# Substitutions in a nanobody against a YlxR domain-containing protein

The target is a YlxR domain-containing protein from Candidatus Cloacimonadota.

Target sequence: MVNKNSHADHLPERTCVICRKKMEKEALIRFVVLDNEIVFDLQKKIASRGFYVCNNNLCVEKLDKWIRKHKKQ

Starting nanobody, numbered sequentially along the chain: QVQLVESGGGLVQAGGSLRLSCAASGFTDDNYTVAWFRRAPGKEREFVAAIFWSIGITYYADSVKGRFTISRDHAKNTVSLQMNSLRPEDTAVYYCAADTIPRYRRYREEYYDYWGQGTRVTVSA

A model of the two together, with the target as the first chain:
């Protein structure tokens, strides 16, 4: 018998794609890339690969350069 | 369902200030962007400013940076545009618009599915 273990006891961490700081997922803005556009997903509803960025204009403004570099990869 | 109603337009002298308001209702969640666009006489409608409703990240057209401030008030369900240091070239009909897909790039009017009726701002010399 396999019980699904709850992982709600830990605070998952993610890394900002701009400044590379690692912090709790809930302190970051989740976004996805759809049709070569960045779409913010604040309700965590979009079933696509998620990326994360700091909730401040300094990091958010740099996403334009990030998406260009990401598309080349 | 989604309704946007602008207010606060009027006549003001150059160097003066106005505060526009957009009452927003009918959204199913808070994952949306509200923006202001404007149309000057004889010109295409252009982006002014945008704010993500839930997180408060803001964007401004270069022509208004430092003079205009967009803000939101969760309690009143409103988005405001504080316009300072107004110039005659700011004369336009100002439109509130909303996009329920909060895209990083905010300046394309075709992304916005919901629009208010517009409020006229006239800046005299």
């Amino acid at each position: 018998m396999v019980n699904k273990n709850s992982h709600a006891d830990h605070l998952p961490e993610r890394t900002c794609v701009i400044c590379r700081k690692k912090m709790e997922k809930e302190a970051l803005i989740r976004f996805v890339v759809l049709d070569n556009e960045i779409v913010f997903d604040l309700q965590k509803k979009i079933a696509s690969r998620g990326f994360y960025v700091c909730n401040n204009n300094l990091c958010v403004e740099k996403l334009d350069k990030w998406i260009r570099k990401h598309k080349k990869q | 369902q989604v309704q946007l109603v602008e207010s606060g337009g009027g006549l003001v002298q150059a160097g003066g200030s106005l505060r526009l308001s957009c009452a927003a209702s009918g959204f199913t969640d808070d994952n949306y962007t509200v923006a202001w666009f404007r149309r000057a006489p004889g010109k295409e409608r252009e982006f002014v400013a945008a704010i993500f409703w839930s997180i408060g990240i803001t964007y401004y057209a270069d022509s208004v940076k430092g003079r205009f401030t967009i803000s939101r008030d969760h309690a009143k369900n409103t988005v405001s545009l504080q316009m300072n240091s107004l110039r005659p070239e700011d004369t336009a009909v100002y439109y509130c618009a909303a996009d329920t897909i909060p895209r990083y790039r905010r300046y394309r009017e075709e992304y916005y599915d919901y629009w208010g009726q517009g409020t006229r701002v006239t800046v005299s010399a």

Nothing here comes from measurement, as every structure and outcome is a computed prediction.

## Tyr104Phe

Q: My colleague thinks Tyr104Phe makes the starting nanobody bind more poorly. Is that true?

A: No, predicted binding is comparable. In the binder's CDR3, Tyr104 forms a backbone hydrogen bond with target Ile38 and lies against target Ile38, Phe40, Val60, Leu63 and Asp64. It also hydrogen-bonds to the target backbone at Val60, Glu61 and Asp64. Phenylalanine lacks only the hydroxyl, which may therefore be dispensable, although the mutant cannot be placed reliably. The starting design remains the incumbent, the best design so far and the basis for the next mutant.

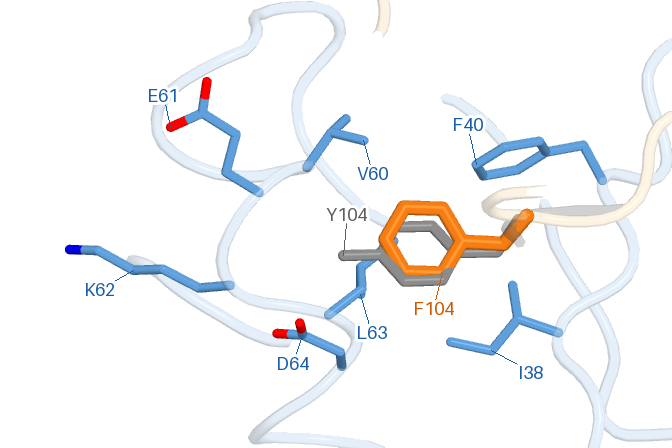
Tyr104Phe, with the old side chain gray, the new one orange and target residues, including Ile38, Phe40 and Val60, blue. In every panel, a dashed line is a polar contact in that particular model; only those that persist from model to model count as bonds in the text.

## Ser54Ile

Q: Is this binder improved by Ser54Ile?

A: It appears not; the prediction hardly changes. Ser54 in CDR2 only grazes target Leu42, whereas isoleucine rests against it. The added hydrophobic contact brings no evident benefit, and the incumbent stays.

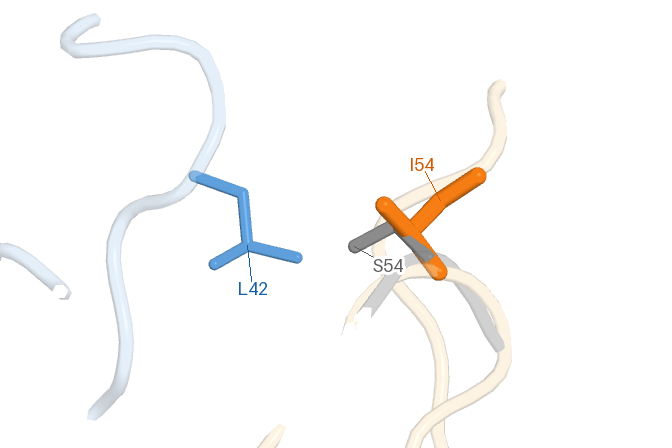
Ser54Ile beside target Leu42.

## Ser54Met, Tyr104Phe and Arg106His

Q: With Ser54Met, Tyr104Phe and Arg106His, would you call the result a stronger or weaker binder?

A: Neither; it is predicted to be comparable, and is not kept. In the incumbent, Ser54 contributes little contact and CDR3's Arg106 has no stable partner. The mutant's pose is uncertain, but the outcome again suggests that phenylalanine can stand in for Tyr104.

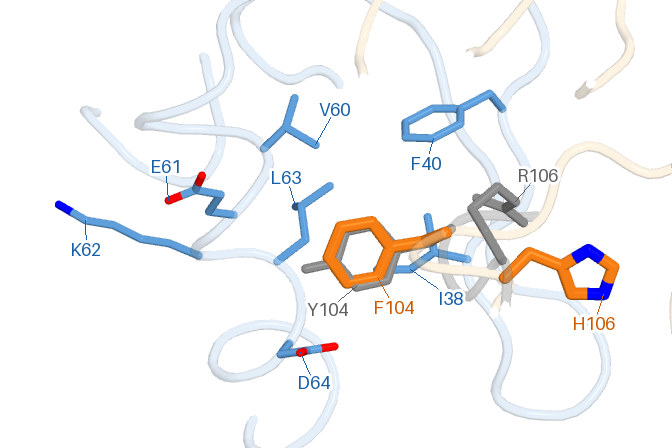
Tyr104Phe and Arg106His, with target residues including Ile38, Phe40 and Val60.

## Arg105Asp

Q: Would the Arg105Asp mutant lose grip on the target?

A: No, its modelled grip stays about the same. Arg105 in CDR3 forms a salt bridge with target Asp64, while aspartate finds no lasting contact. Since even a charge reversal is tolerated, the bridge probably contributes little. The incumbent is unchanged.

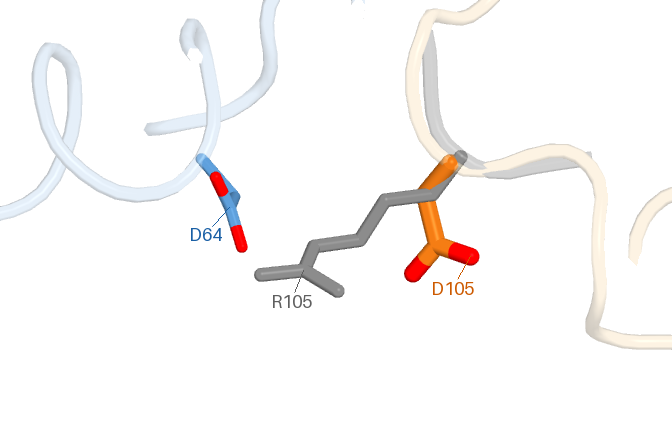
Arg105Asp with target Asp64.

## Ser54Arg and Tyr59Arg

Q: Do Ser54Arg and Tyr59Arg together favour binding or disfavour it?

A: Neither, the prediction suggests. Within CDR2, Arg54 gains contact with target Leu42, while position 59 gives up its packing on target Val60 and merely brushes target Glu61. The changes may cancel, or both may matter little. Neither is carried forward.

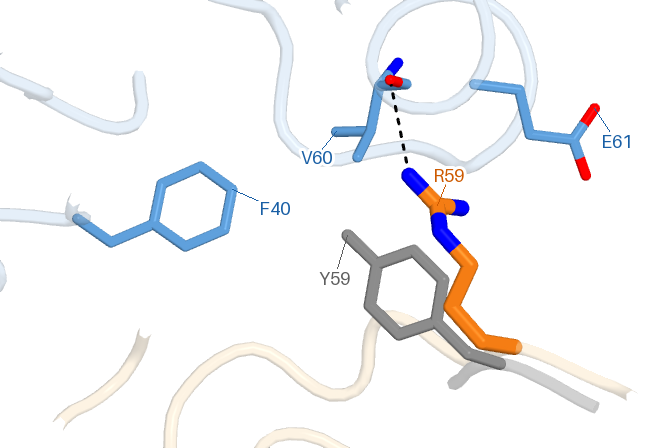
Tyr59Arg with target Phe40, Val60 and Glu61.

## Asn31Asp and Arg103Tyr

Q: Comment on whether Asn31Asp with Arg103Tyr favours or disfavours binding.

A: The pair favours predicted binding, and this mutant becomes the incumbent. In CDR1, Asn31 lies against target Leu42 and Gln43. Aspartate keeps the Gln43 contact and adds a hydrogen bond to that residue's backbone, despite sitting near the like-charged target Asp41.

In CDR3, position 103 trades a salt bridge with target Glu37 for packing against Glu37 and Val39, and binder Arg106 takes over the bridge. Binder Ile55 and Pro102 gain contacts with target Phe40 and Val39, respectively, while hydrogen bonds from binder Thr58 to target Asn57 and from binder Tyr104 to target Asp64 disappear. Extra packing with the charge still paired could explain the gain, but neither substitution can be credited alone.

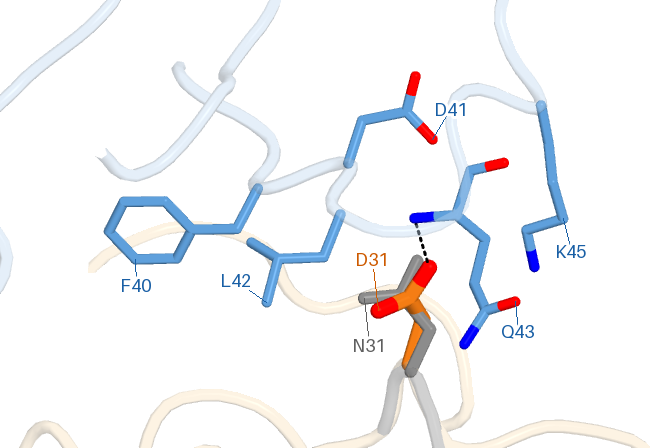
Asn31Asp with target residues including Asp41, Leu42 and Gln43.

## Asp31Asn, Ile55Val and Tyr104Pro

Q: My colleague expects the Asp31Asn, Ile55Val and Tyr104Pro mutant to bind more poorly than the incumbent. Do you agree?

A: Yes, predicted binding is far weaker, and the mutant is dropped. No reliable pose emerges, so only the old contacts offer clues. Binder Asp31 bonds to target Gln43, and Ile55 in CDR2 touches target Ile29, Phe40 and Leu42, which the shorter valine may reach less well. Proline at 104 has neither an aromatic ring nor a backbone NH, so it could disrupt both packing and pairing with target Ile38.

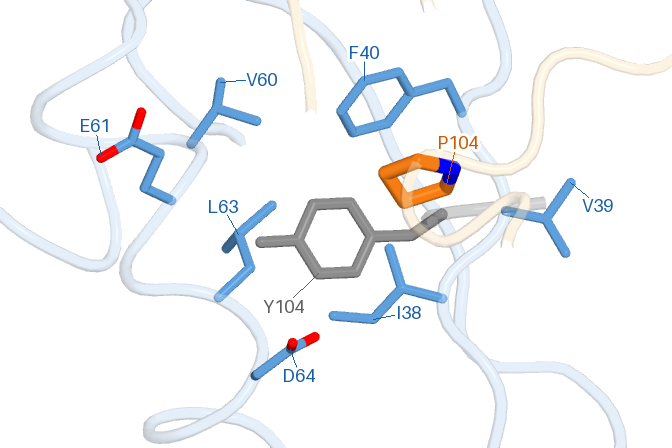
Tyr104Pro with target residues including Ile38, Phe40 and Val60.

## Asp30Gly, Asp31Glu and Tyr103Glu

Q: Is the binder improved by Asp30Gly, Asp31Glu and Tyr103Glu?

A: It appears not; computed binding worsens greatly, and the incumbent stands. Its Asp30 and Asp31 lie by target Gln43, and its Tyr103 covers target Glu37 and Val39. The mutant's placement is unresolved, but glutamate at 103 could repel target Glu37, and the CDR1 substitutions may add to the damage.

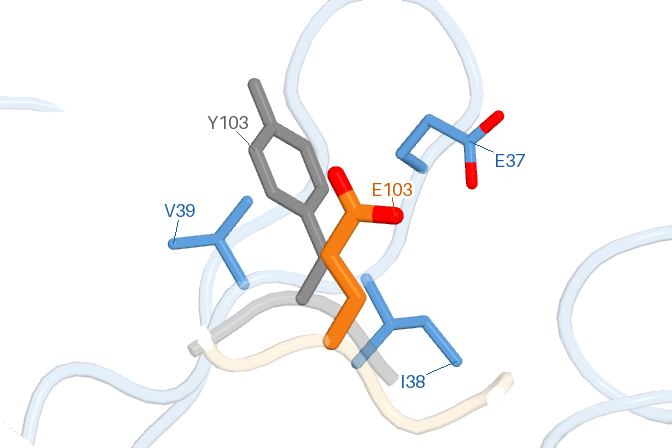
Tyr103Glu with target Glu37, Ile38 and Val39.

## Asp31Arg, Ser54Phe and Arg105Tyr

Q: Would Asp31Arg, Ser54Phe and Arg105Tyr give a stronger or weaker binder?

A: Much weaker, by prediction, so none is retained. They replace the binder's partner for target Gln43, add bulk near target Leu42 and remove the bridge to target Asp64. Earlier tolerance at 54 and 105 casts some suspicion on Arg31, but those mutants carry different side chains, and this one has no dependable pose.

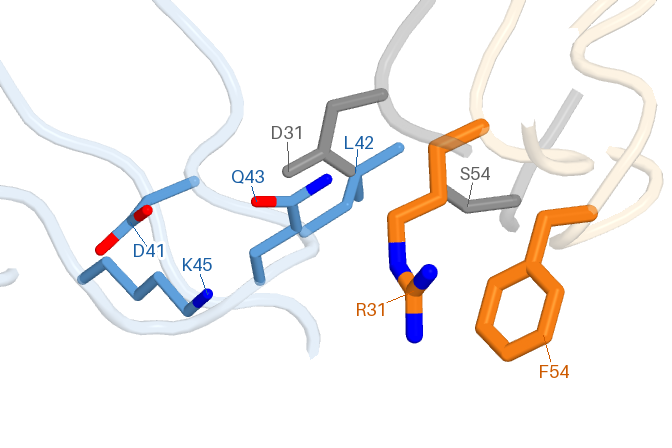
Asp31Arg and Ser54Phe with target Asp41, Leu42, Gln43 and Lys45.

## Tyr103Arg and Tyr104Ala

Q: Would the binder lose grip with Tyr103Arg and Tyr104Ala?

A: Yes, its grip is expected to loosen, and the incumbent stays. Arg103 reclaims the salt bridge with target Glu37 from binder Arg106, and binder Tyr111 hydrogen-bonds to the same glutamate. Ala104 keeps the backbone bond to target Ile38 and still touches Ile38 and Phe40, but no longer reaches target Val60 or Leu63. Binder Ile55 also loses target Phe40. The polar contacts apparently fail to make up for the lost packing.

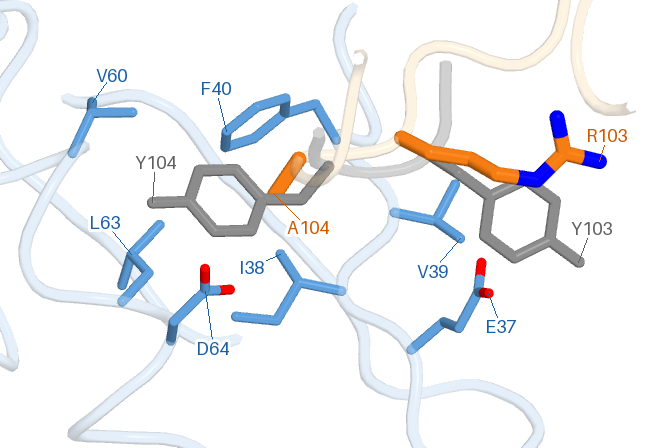
Tyr103Arg and Tyr104Ala with target residues including Glu37, Ile38, Phe40 and Val60.

## Asp30Thr and Pro102Ile

Q: Does combining Asp30Thr with Pro102Ile favour binding or disfavour it?

A: It disfavours predicted binding, and the pair is set aside. Binder Asp30 only skims target Gln43, whereas Pro102 in CDR3 sits against target Val39 and Phe40 and pairs with the Phe40 backbone. Isoleucine, branched close to the main chain, may fit poorly there. Without a trustworthy pose, however, either substitution could be responsible.

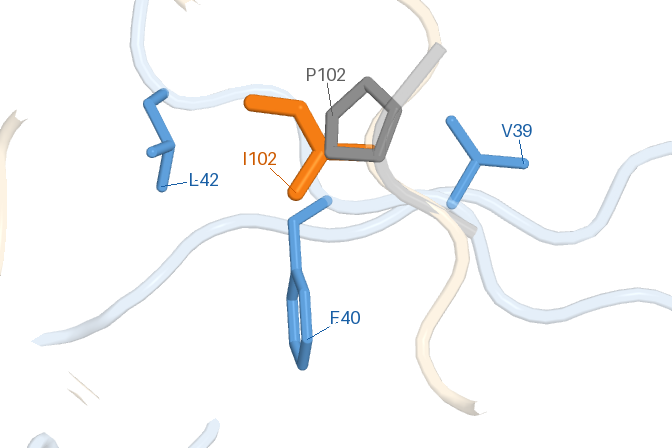
Pro102Ile with target Val39, Phe40 and Leu42.

## Pro102Leu, Arg105Gly and Arg108Gly

Q: Comment on whether Pro102Leu, Arg105Gly and Arg108Gly together favour or disfavour binding.

A: They favour binding in the prediction, and all three CDR3 substitutions enter the incumbent. Leu102 preserves the backbone bond and packing with target Phe40, while exchanging target Val39 for Leu42, a suitable hydrophobic neighbour. Gly105 gives up the bridge to target Asp64, and position 108 has no persistent contact before or after. Elsewhere, binder Asp31 gains a hydrogen bond to target Gln43, and binder Thr58 bonds to target Asn57 through both backbone and side chain. Leucine may fit better, or the glycines may let the loop settle; this mutant cannot separate the two.

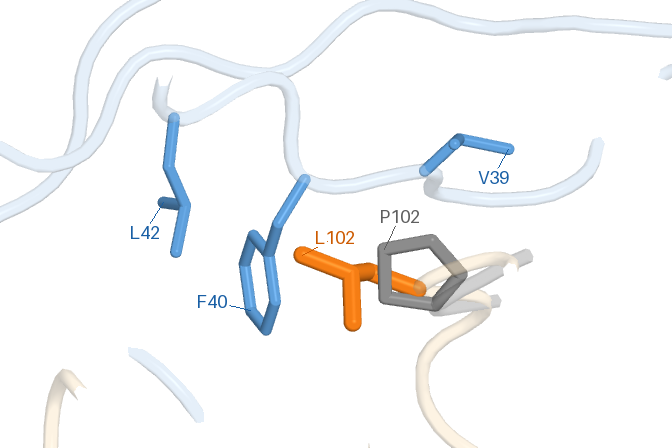
Pro102Leu with target Val39, Phe40 and Leu42.

## Asp29Ile, Phe52Gly and Tyr103Arg

Q: Is it true, as my colleague thinks, that Asp29Ile, Phe52Gly and Tyr103Arg weaken the incumbent's binding?

A: Yes, the predicted loss is large, and the mutant is discarded. Asp29 in CDR1 has only glancing contact with target Gln43 and Lys45. Phe52 in CDR2, however, lies against target Phe40, and binder Tyr103 against target Glu37 and Val39. Removing both rings plausibly costs important packing, though the new contacts cannot be assigned.

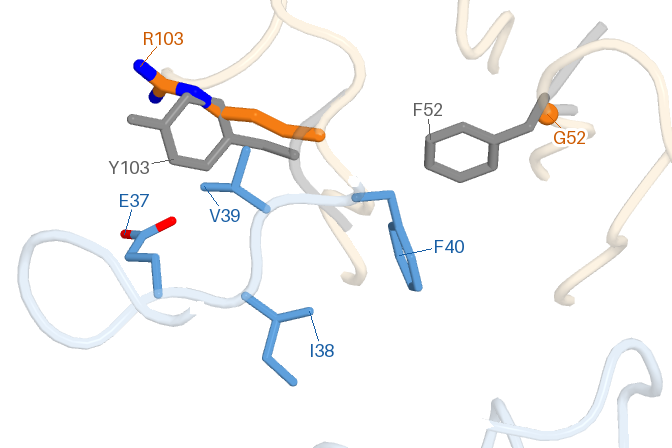
Phe52Gly and Tyr103Arg with target Glu37, Ile38, Val39 and Phe40.

## Asp31Tyr, Phe52Val and Arg106Asn

Q: Do Asp31Tyr, Phe52Val and Arg106Asn improve this binder?

A: It appears not; modelled binding worsens. Tyr31 rests on target Leu42 and Gln43 without aspartate's hydrogen bond, Val52 scarcely reaches target Phe40 and Leu42, and Asn106 loses the bridge to target Glu37. Binder Ile55 also slips off target Phe40. Binder Tyr104 gains contact with target Leu63 and bonds to the target backbone at Val60 and Glu61, seemingly too little to compensate. The incumbent holds.

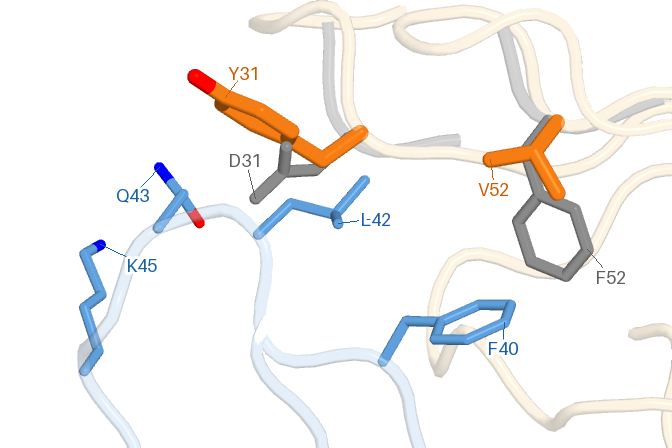
Asp31Tyr and Phe52Val with target Phe40, Leu42, Gln43 and Lys45.

## Gly56Pro, Leu102Tyr and Tyr103Arg

Q: After Gly56Pro, Leu102Tyr and Tyr103Arg, would you call the binder stronger or weaker?

A: Far weaker, as computed, so the incumbent remains. In CDR2, Gly56 grazes target Asn57, whereas proline leans on target Asn55. Tyr102 keeps leucine's contacts, and Arg103 swaps ring packing for a salt bridge with target Glu37. Binder Asp31 and Thr58 lose side-chain hydrogen bonds to target Gln43 and Asn57, respectively. Proline may strain the loop, but the contacts alone do not clearly explain so large a drop.

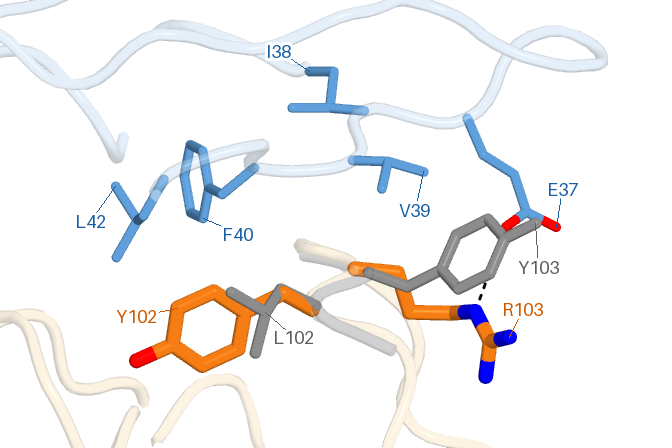
Leu102Tyr and Tyr103Arg with target residues including Glu37, Val39, Phe40 and Leu42.

## Tyr107Arg

Q: Does Tyr107Arg favour binding or disfavour it?

A: It favours predicted binding and joins the incumbent. Neither side chain at this CDR3 position makes sustained contact with the target, so the contacts do not explain the gain. An effect on loop shape or longer-range electrostatics is possible, but speculative.

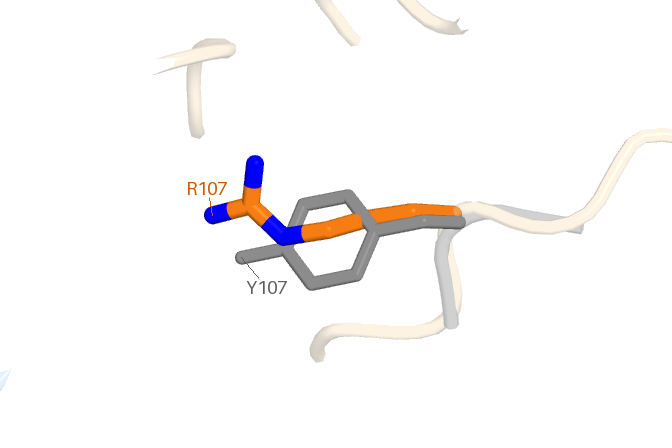
Tyr107Arg, with no target residue close enough to be drawn.

## Tyr104Glu

Q: Comment on whether Tyr104Glu favours or disfavours binding.

A: It strongly disfavours predicted binding and is not adopted. The incumbent's Tyr104 pairs with the backbone of target Ile38 and nestles against target Ile38, Phe40 and Val60. The mutant has no convincing pose, but replacing a ring with a charge on this hydrophobic patch is a likely cause.

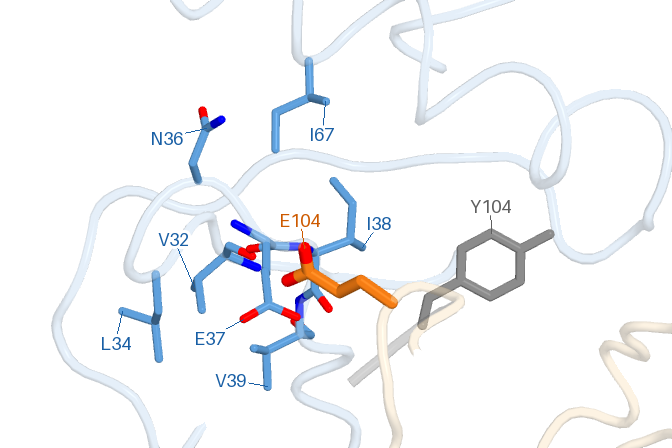
Tyr104Glu laid onto the earlier design's pose, with target residues including Leu34, Glu37, Ile38 and Val39.

## The final design and what the target wants

The best design overall is the incumbent produced by Tyr107Arg: QVQLVESGGGLVQAGGSLRLSCAASGFTDDDYTVAWFRRAPGKEREFVAAIFWSIGITYYADSVKGRFTISRDHAKNTVSLQMNSLRPEDTAVYYCAADTILYYGRRGEEYYDYWGQGTRVTVSA

It carries Asn31Asp, Pro102Leu, Arg103Tyr, Arg105Gly, Tyr107Arg and Arg108Gly. It is predicted to bind far better than the starting nanobody, with moderate confidence in the modelled interface.

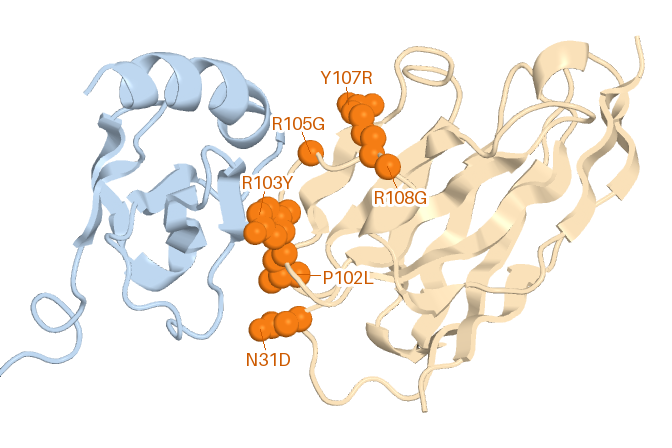
The final complex, with the target pale blue, the binder pale orange and side chains that differ from the start shown as orange spheres.

The predictions favour a CDR3 whose backbone pairs with the target strand at Ile38 and Phe40, through binder positions 104 and 102. They favour an aromatic ring at 104 and, within the combinations tried, leucine at 102 and tyrosine at 103, with binder Arg106 meeting target Glu37. Around this core, the binder's hydrophobic Phe52, Ile55 and Ile57 cover target Ile29, Phe40, Leu42 and Val60, while its polar Asp31 and Thr58 hydrogen-bond to target Gln43 and Asn57. Arginine at 107 helps for reasons unknown, whereas a larger residue at 54 and the salt bridge from 105 seem unnecessary.

The clearest thing to avoid is glutamate at 104. The predictions also go against mutants with proline or alanine there, small residues at 52, isoleucine or tyrosine at 102, or arginine or glutamate at 103, although each of these is seen only alongside other substitutions.